The starting design was a 75-residue helical minibinder against a GrpB family protein from Marinicauda. All structures and binding outcomes described here are predictions from computer models of the interface, not measurements.

Target sequence: MHETMMTGERIGVVDPRPEWADEGADWAVRVAEAFGAEALRVDHIGSTAVPDLPAKDVIDIQATVFRLQPAKEIAGLLTAAGFRQVGGMHEEAEVEDYEPIEEVPVWRKLLFKAPEDERAVTVHVRRNGAVNARLALLLRDYLRDDERARADYGRFKLAMNEIIDDPGEYDALKAPFLAMTMRAAEGWAELTRWVPGAPDAYWRGAE

Starting design: LGEAFERLFRNPDRREEYGGFYASQARIDEADGYPVEALLPRLLRLFHEDYPDLDPDTEAYRLAVEAIERAFERR

In silico complex, binder last:
Amino acid sequence: MHETMMTGERIGVVDPRPEWADEGADWAVRVAEAFGAEALRVDHIGSTAVPDLPAKDVIDIQATVFRLQPAKEIAGLLTAAGFRQVGGMHEEAEVEDYEPIEEVPVWRKLLFKAPEDERAVTVHVRRNGAVNARLALLLRDYLRDDERARADYGRFKLAMNEIIDDPGEYDALKAPFLAMTMRAAEGWAELTRWVPGAPDAYWRGAE
Amino acid sequence: LGEAFERLFRNPDRREEYGGFYASQARIDEADGYPVEALLPRLLRLFHEDYPDLDPDTEAYRLAVEAIERAFERR
């Protein structure tokens, strides 16, 4: 039995941990405080934001901001709070059949990790109104609602973790299953008239 | 990708889990008003589109199709 997971050398999917929900909430508040008025909302996203779902032990936070540029100025808010920027401006892979809502490219993000001496956290900074910002919330909310889809997805991730040691191979194999799940989530969104609920955090200023 | 796919499908439990992805889609499609007789053909088209390079003459392909069909029946 492993006492710790080796960073960057193993997939690291583990059974769901009850503390993930509180950790996600706390980290969302911390990110919201760093951005102040620049962030519309900050949310715990990804597999650790879905109760009972196996996941890598990494808290994913999404900050939905009003602008991604100037990128150095926006990134400076997080780096001033101790977060570590990963690369520069990222272009995420497009999901087919999505129309841009704004004239600005909708697949861009800034990426950060928690301070080096703290738990693994990844912060995704995405533009308000962008497709990638919406999809993160949709996938989370769908898997929170659909117990069968959640169970199937979770068991499948554990199975991949048992037979795949290479992170790139894991990501490549997971991509079609994520696409299938996202396709179902869009149908669910239409059926339920889904819109994002209240943010996990936002900056409120003074009392 | 093909080799990892085949490793997964040697285990019957993994086939059931795989079929579950498509069963979820079918339940949503049916609730959205798709005709019942069109549901399974749609799932099989989606499977082919998801894995366009998978050889249909392989055991893995056949087992995946069977898993989708069984999951659809139990949806």

The binder laid its second helix across a mostly helical face of the target. Its Y18, F21 and Y22 met a hydrophobic patch around target F156, F177 and M180, while its I28 nestled among target Y142, A184, G187 and W188. Helices 1 and 3 added salt bridges, from binder R7 to target E169 and from binder D50 to target R183. This design was the first parent, meaning the best design so far, from which each variant was made.

## Variant 1

Predicted binding with Y18L/G20D/F21L held about level. In helix 2, L18 kept the contact with target F177, L21 traded target Y153 and F156 for D152, and D20 put a negative charge beside that same aspartate. Opposing effects may have cancelled, and the parent was retained.

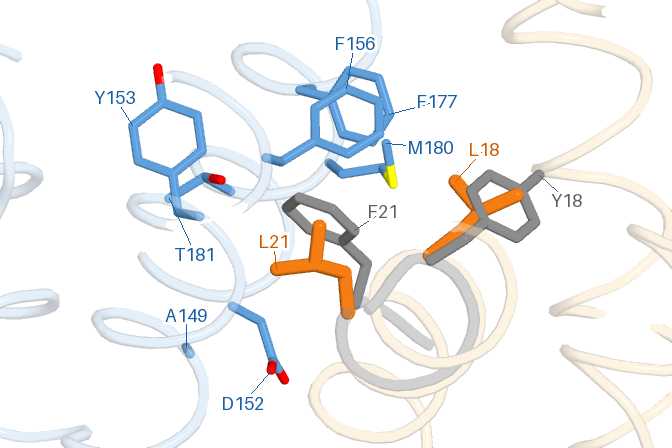
F21L and Y18L near target F156, F177 and M180, with old side chains gray, new ones orange and target residues blue. In every panel, a dashed line is a polar contact in that particular model; some don't hold up in repeat predictions, and the text doesn't count them.

## Variant 2

With R27E/I28Y/R75Q, predicted binding went down sharply. In the parent, R27 lay against target R148, R75 made a backbone hydrogen bond to it, and I28 occupied the site beside target W188. The variant could not be placed reliably. Tyrosine may have been too bulky for that site, although its effect was not isolated.

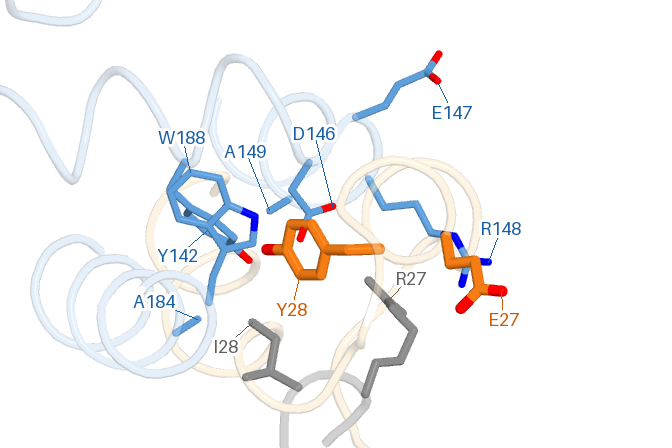
I28Y and R27E, laid onto the parent's pose, near target Y142, R148 and W188.

## Variant 3

The G20D variant was a worse predicted binder than the parent. Glycine in helix 2 had only grazed target D152, and its replacement left no dependable pose. Repulsion between the two aspartates is a plausible cause, perhaps offset in variant 1 by the accompanying substitutions.

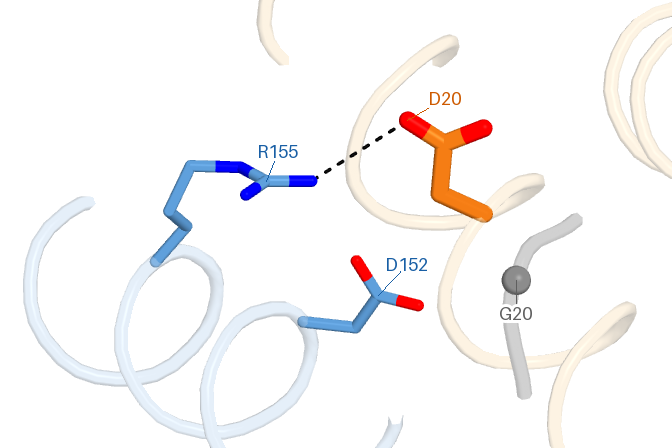
G20D beside target D152 and R155.

## Variant 4

Swapping in F21L left the design a far stronger predicted binder. Leucine kept target Y153, F177 and M180, gave up F156, and added A149 and D152. Elsewhere, binder L8 gained target M160, although binder E17 lost its salt bridge to target R155 and binder Y18 left target F177. The smaller hydrophobic side chain may have let helix 2 seat more comfortably. This variant became the parent.

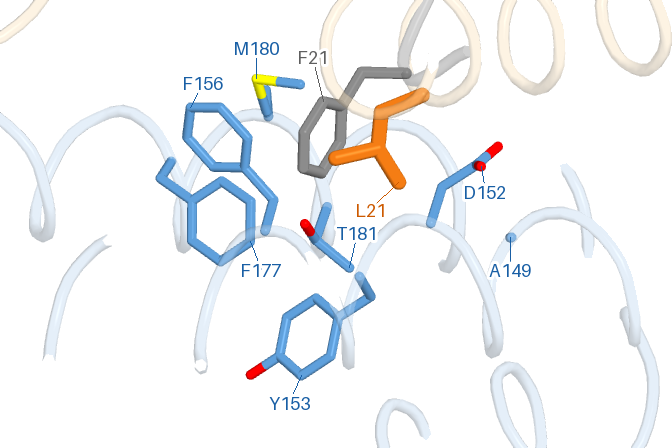
F21L among target A149, D152, Y153, F156, F177 and M180.

## Variant 5

The binder was changed by A4I/L8R/R75L, and predicted binding was impaired. In helix 1, L8 had rested against target F156, A159, M160, I163 and I164. The variant adopted a different pose, with R8 hydrogen-bonded to the backbone of target L40, I4 against target P199 and Y202, and L75 without a lasting partner. A charged side chain probably suited the original hydrophobic patch poorly, but the other substitutions may have contributed.

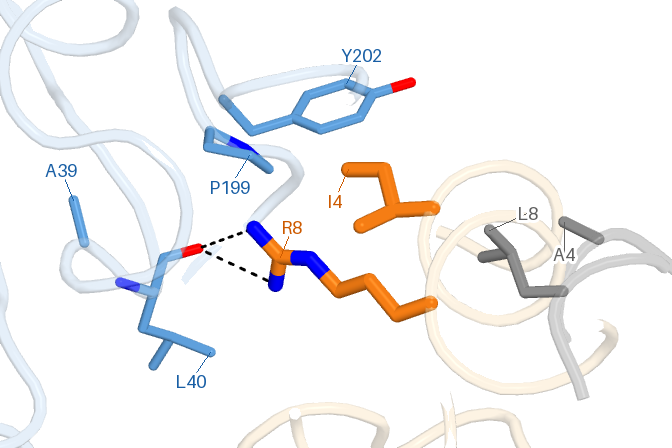
L8R and A4I near target L40, P199 and Y202, with the parent laid onto the new pose.

## Variant 6

As a result of Y51F, predicted affinity decreased. This loop residue still touched target L173 and P176, but without its hydroxyl it lost the hydrogen bonds to the backbone of target L173 and F177. Those bonds appeared to be useful in this parent.

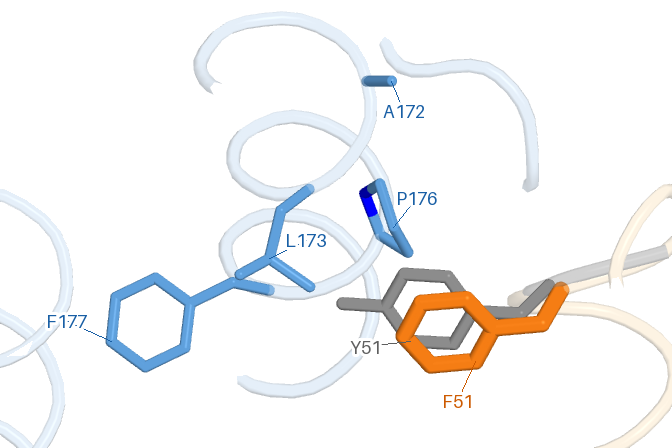
Y51F beside target L173, P176 and F177.

## Variant 7

Modelled binding with L1V/R27H/I28Y worsened greatly. The parent's L1 had contacted target A172 and L173, and its R27 target R148, but no trustworthy pose emerged for the variant. The result echoed variant 2 and added to the suspicion of tyrosine at binder position 28, though both variants also replaced R27.

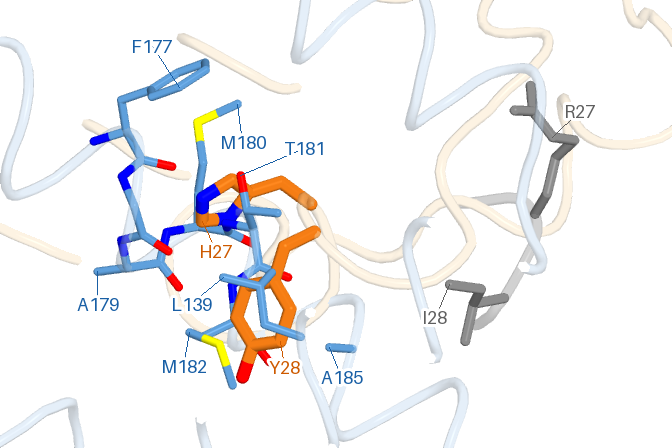
I28Y and R27H, laid onto the parent's pose, with target L139, F177, M180 and A185.

## Variant 8

With L1M/Q25K/Y51F, computed binding went down. M1 preserved the contacts with target A172 and L173. In helix 2, K25 lay along target M180, R183 and A184 but lacked glutamine's hydrogen bond to the A184 backbone, and F51 again forfeited the bonds made by tyrosine. The added packing apparently did not repay these losses.

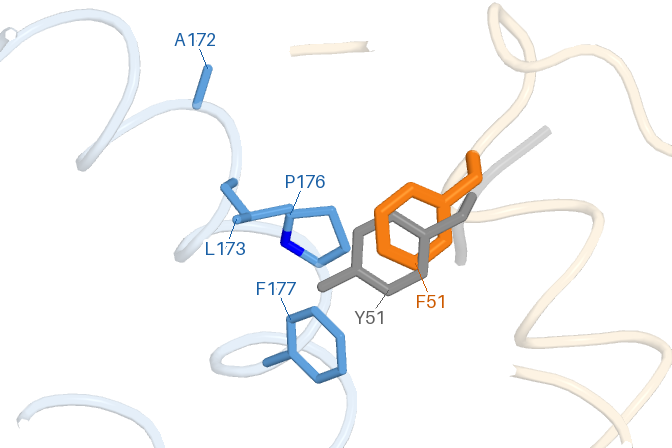
Y51F with target A172, L173, P176 and F177.

## Variant 9

The R7G/E16S/E17L variant was predicted to be a much worse binder than the parent. Glycine removed the side chain that paired with target E169 and may also have loosened helix 1. In helix 2, E17 had lain against target D152, R155 and F156, whereas E16 scarcely reached the target. Without a reliable pose, the loss could not be apportioned.

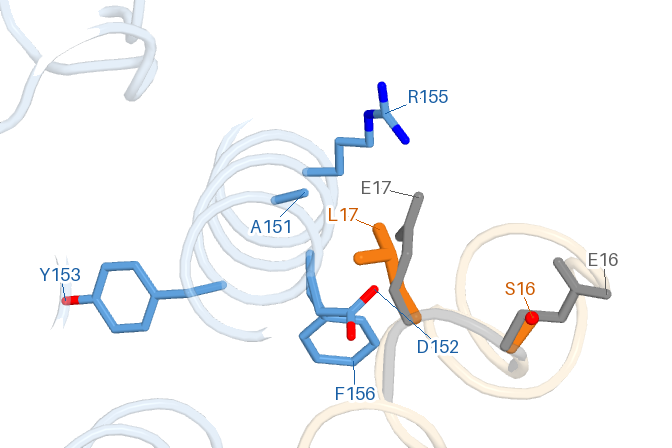
E17L and E16S, laid onto the parent's pose, near target D152, R155 and F156.

## Variant 10

Swapping in F5Q left the design a far weaker predicted binder. Glutamine still reached target L173 from helix 1, but binder L1 lost that residue and binder L8 lost target A159. A polar amide is a poor partner for leucine, and the aromatic ring may also have supported the neighbouring contacts.

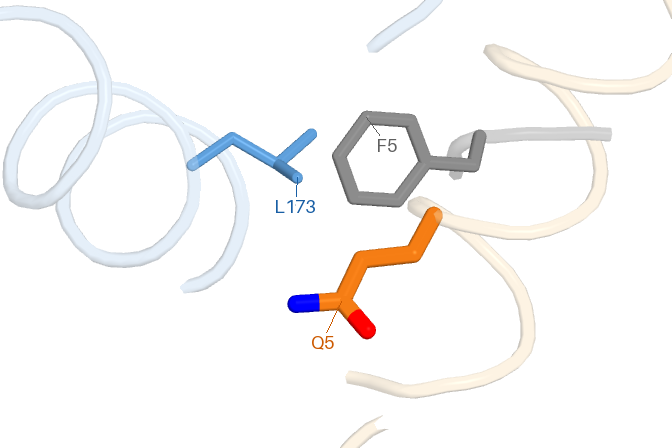
F5Q against target L173.

## Variant 11

The binder was changed by R7E/Q25R/Y51F, and severe impairment of binding was predicted. The substitutions reversed the charge facing target E169 and replaced two side chains that had hydrogen-bonded to the target backbone. Any of these could have mattered, and the model settled on no convincing pose.

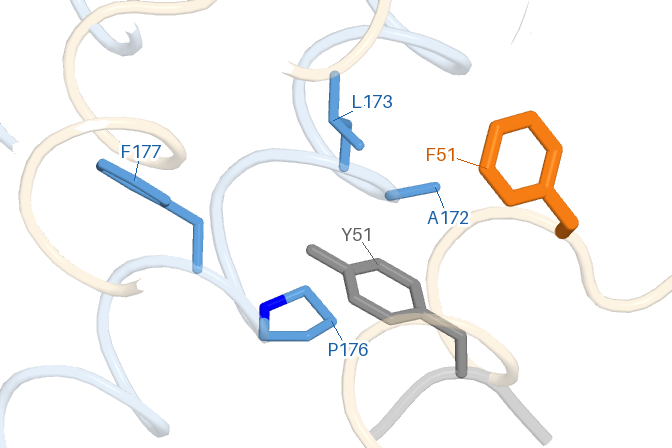
Y51F, laid onto the parent's pose, near target L173, P176 and F177.

## Variant 12

As a result of L46Y, computed affinity decreased steeply. Tyrosine in helix 3 still leaned on target R183, but other contacts shifted. Binder D50 gained target P176, for example, while binder R14 lost target F156 and binder Y51 lost its hydrogen bond to target F177. The larger ring may have nudged the binder out of its favoured seating.

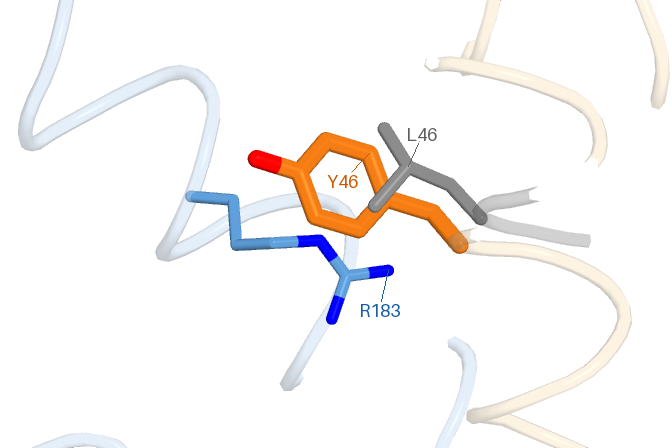
L46Y beside target R183.

## Variant 13

Predicted binding with E17A/G20D/V65R worsened greatly. A17 retained target R155 but lost D152 and F156, and D20 pressed its negative charge against target D152. R65, in helix 4, made no persistent contact with the target. Repulsion at binder position 20 would agree with variant 3, though it need not explain the whole loss.

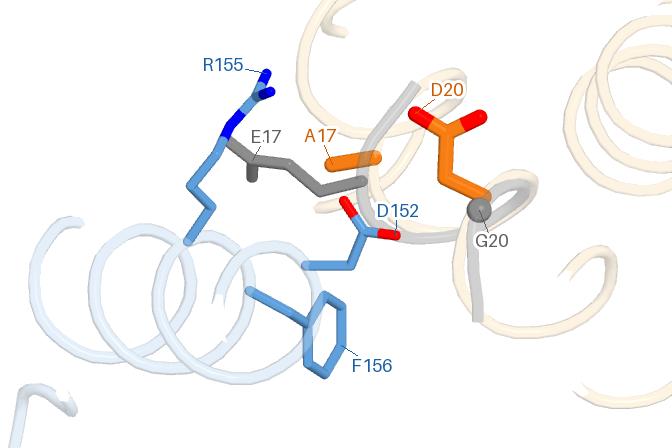
E17A and G20D near target D152, R155 and F156.

## Variant 14

With E16L/I28T/L46I, modelled binding went far down. The variant had no credible pose, so only the old contacts offered clues. Threonine, smaller and more polar than isoleucine, may have underfilled the site beside target Y142 and W188. The simultaneous changes next to target D152 and R183 left that reading unproven.

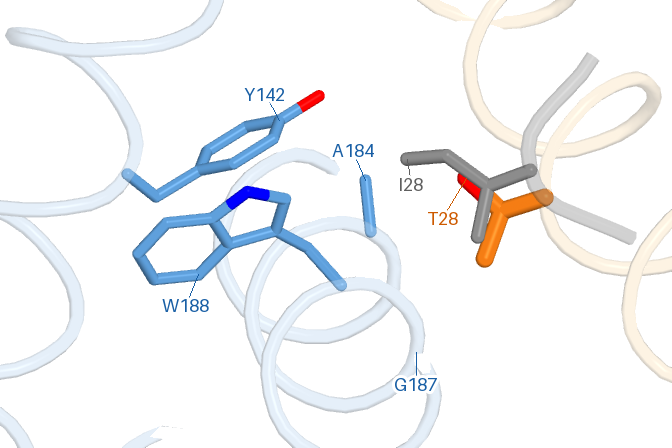
I28T among target Y142, A184, G187 and W188.

## Variant 15

The R14K variant was a far worse predicted binder than the parent. Lysine in helix 2 kept target A159, reached I163 and formed a salt bridge with E162, yet lost target F156. Helix 1 also lost contacts with target I163, I164 and L173. Hydrophobic packing here seemed to be worth more than an added charge pair.

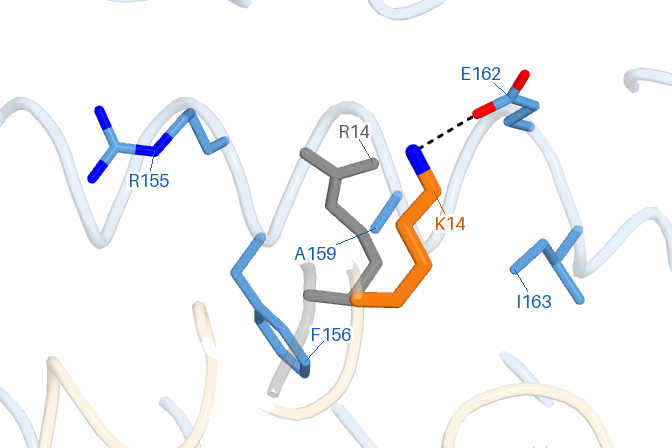
R14K near target F156, A159, E162 and I163.

## Variant 16

Swapping in R14I/E17A/Y51F left the design a stronger predicted binder. I14 covered target F156, A159 and now M160, while A17 exchanged target D152 for F177. F51 gave up its hydrogen bonds and moved onto target M180. In helix 1, F5 gained target P176 and L8 gained target L173.

Replacing two charged residues with nonpolar ones plausibly matched helix 2 better to the hydrophobic patch. No single substitution could take the credit, however, and Y51F alone had been unfavourable. All three were carried forward with F21L in the new parent.

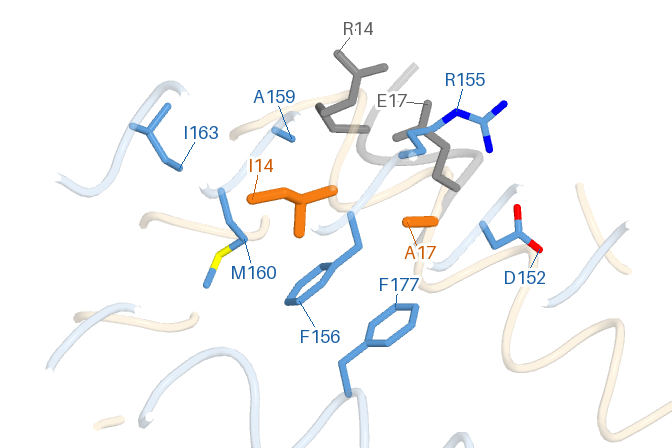
E17A and R14I near target R155, F156, A159, M160 and F177.

## Variant 17

The binder was changed by L46Q, with essentially no net effect on predicted binding. Glutamine lay against target R183 as leucine had, and binder L21 gained target T181. The position seemed to tolerate polarity better than the bulk of tyrosine, although that had been tested in the previous parent. L46Q was not kept.

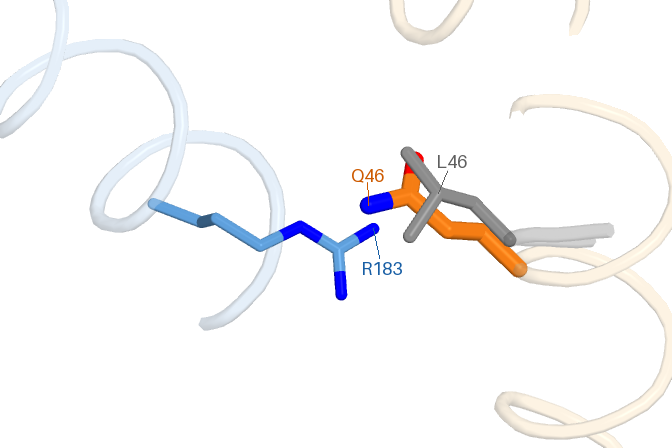
L46Q beside target R183.

## Variant 18

As a result of A4Y/Q25W/R75Q, predicted affinity decreased. Y4 kept the contact with target L173, and W25 rested on target R183 and A184 without glutamine's hydrogen bond. Q75 only brushed target R148, and binder L46 lost target R183. The two lost hydrogen bonds may have helped to outweigh a new salt bridge between binder R27 and target D146.

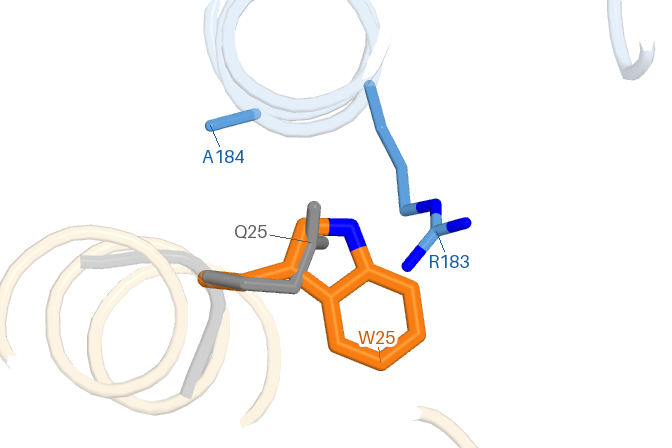
Q25W beside target R183 and A184.

## The final design and what the target favours

The best design was variant 16, which carried R14I/E17A/F21L/Y51F relative to the start. Its interface was modelled with confidence, and it was predicted to bind far better than the starting design.

Final design: LGEAFERLFRNPDIREAYGGLYASQARIDEADGYPVEALLPRLLRLFHEDFPDLDPDTEAYRLAVEAIERAFERR

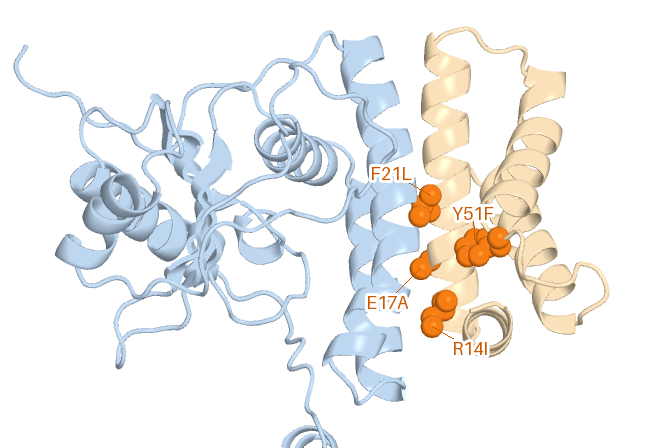
The final complex, with the target pale blue, the binder pale orange and the side chains that differ from the start as orange spheres.

The predictions favoured compact, nonpolar side chains on helix 2 facing target F156, M160, F177 and M180. Leucine at binder position 21 had the clearest support, while I14, A17 and F51 were supported only as a set. Without the other two changes, position 51 did better as tyrosine. Helix 1 contributed hydrophobic packing through F5 and L8, and position 46 accepted leucine or glutamine against target R183.

The models also favoured keeping binder I28 beside target W188, binder Q25 bonded to the backbone of target A184, and binder R7 paired with target E169, although these, like L8, were only changed in combinations. The choices to avoid were aspartate at binder position 20 opposite target D152, glutamine at 5, lysine at 14 and a bulky ring at 46. A new salt bridge did not rescue variants that gave up packing or hydrogen bonds elsewhere.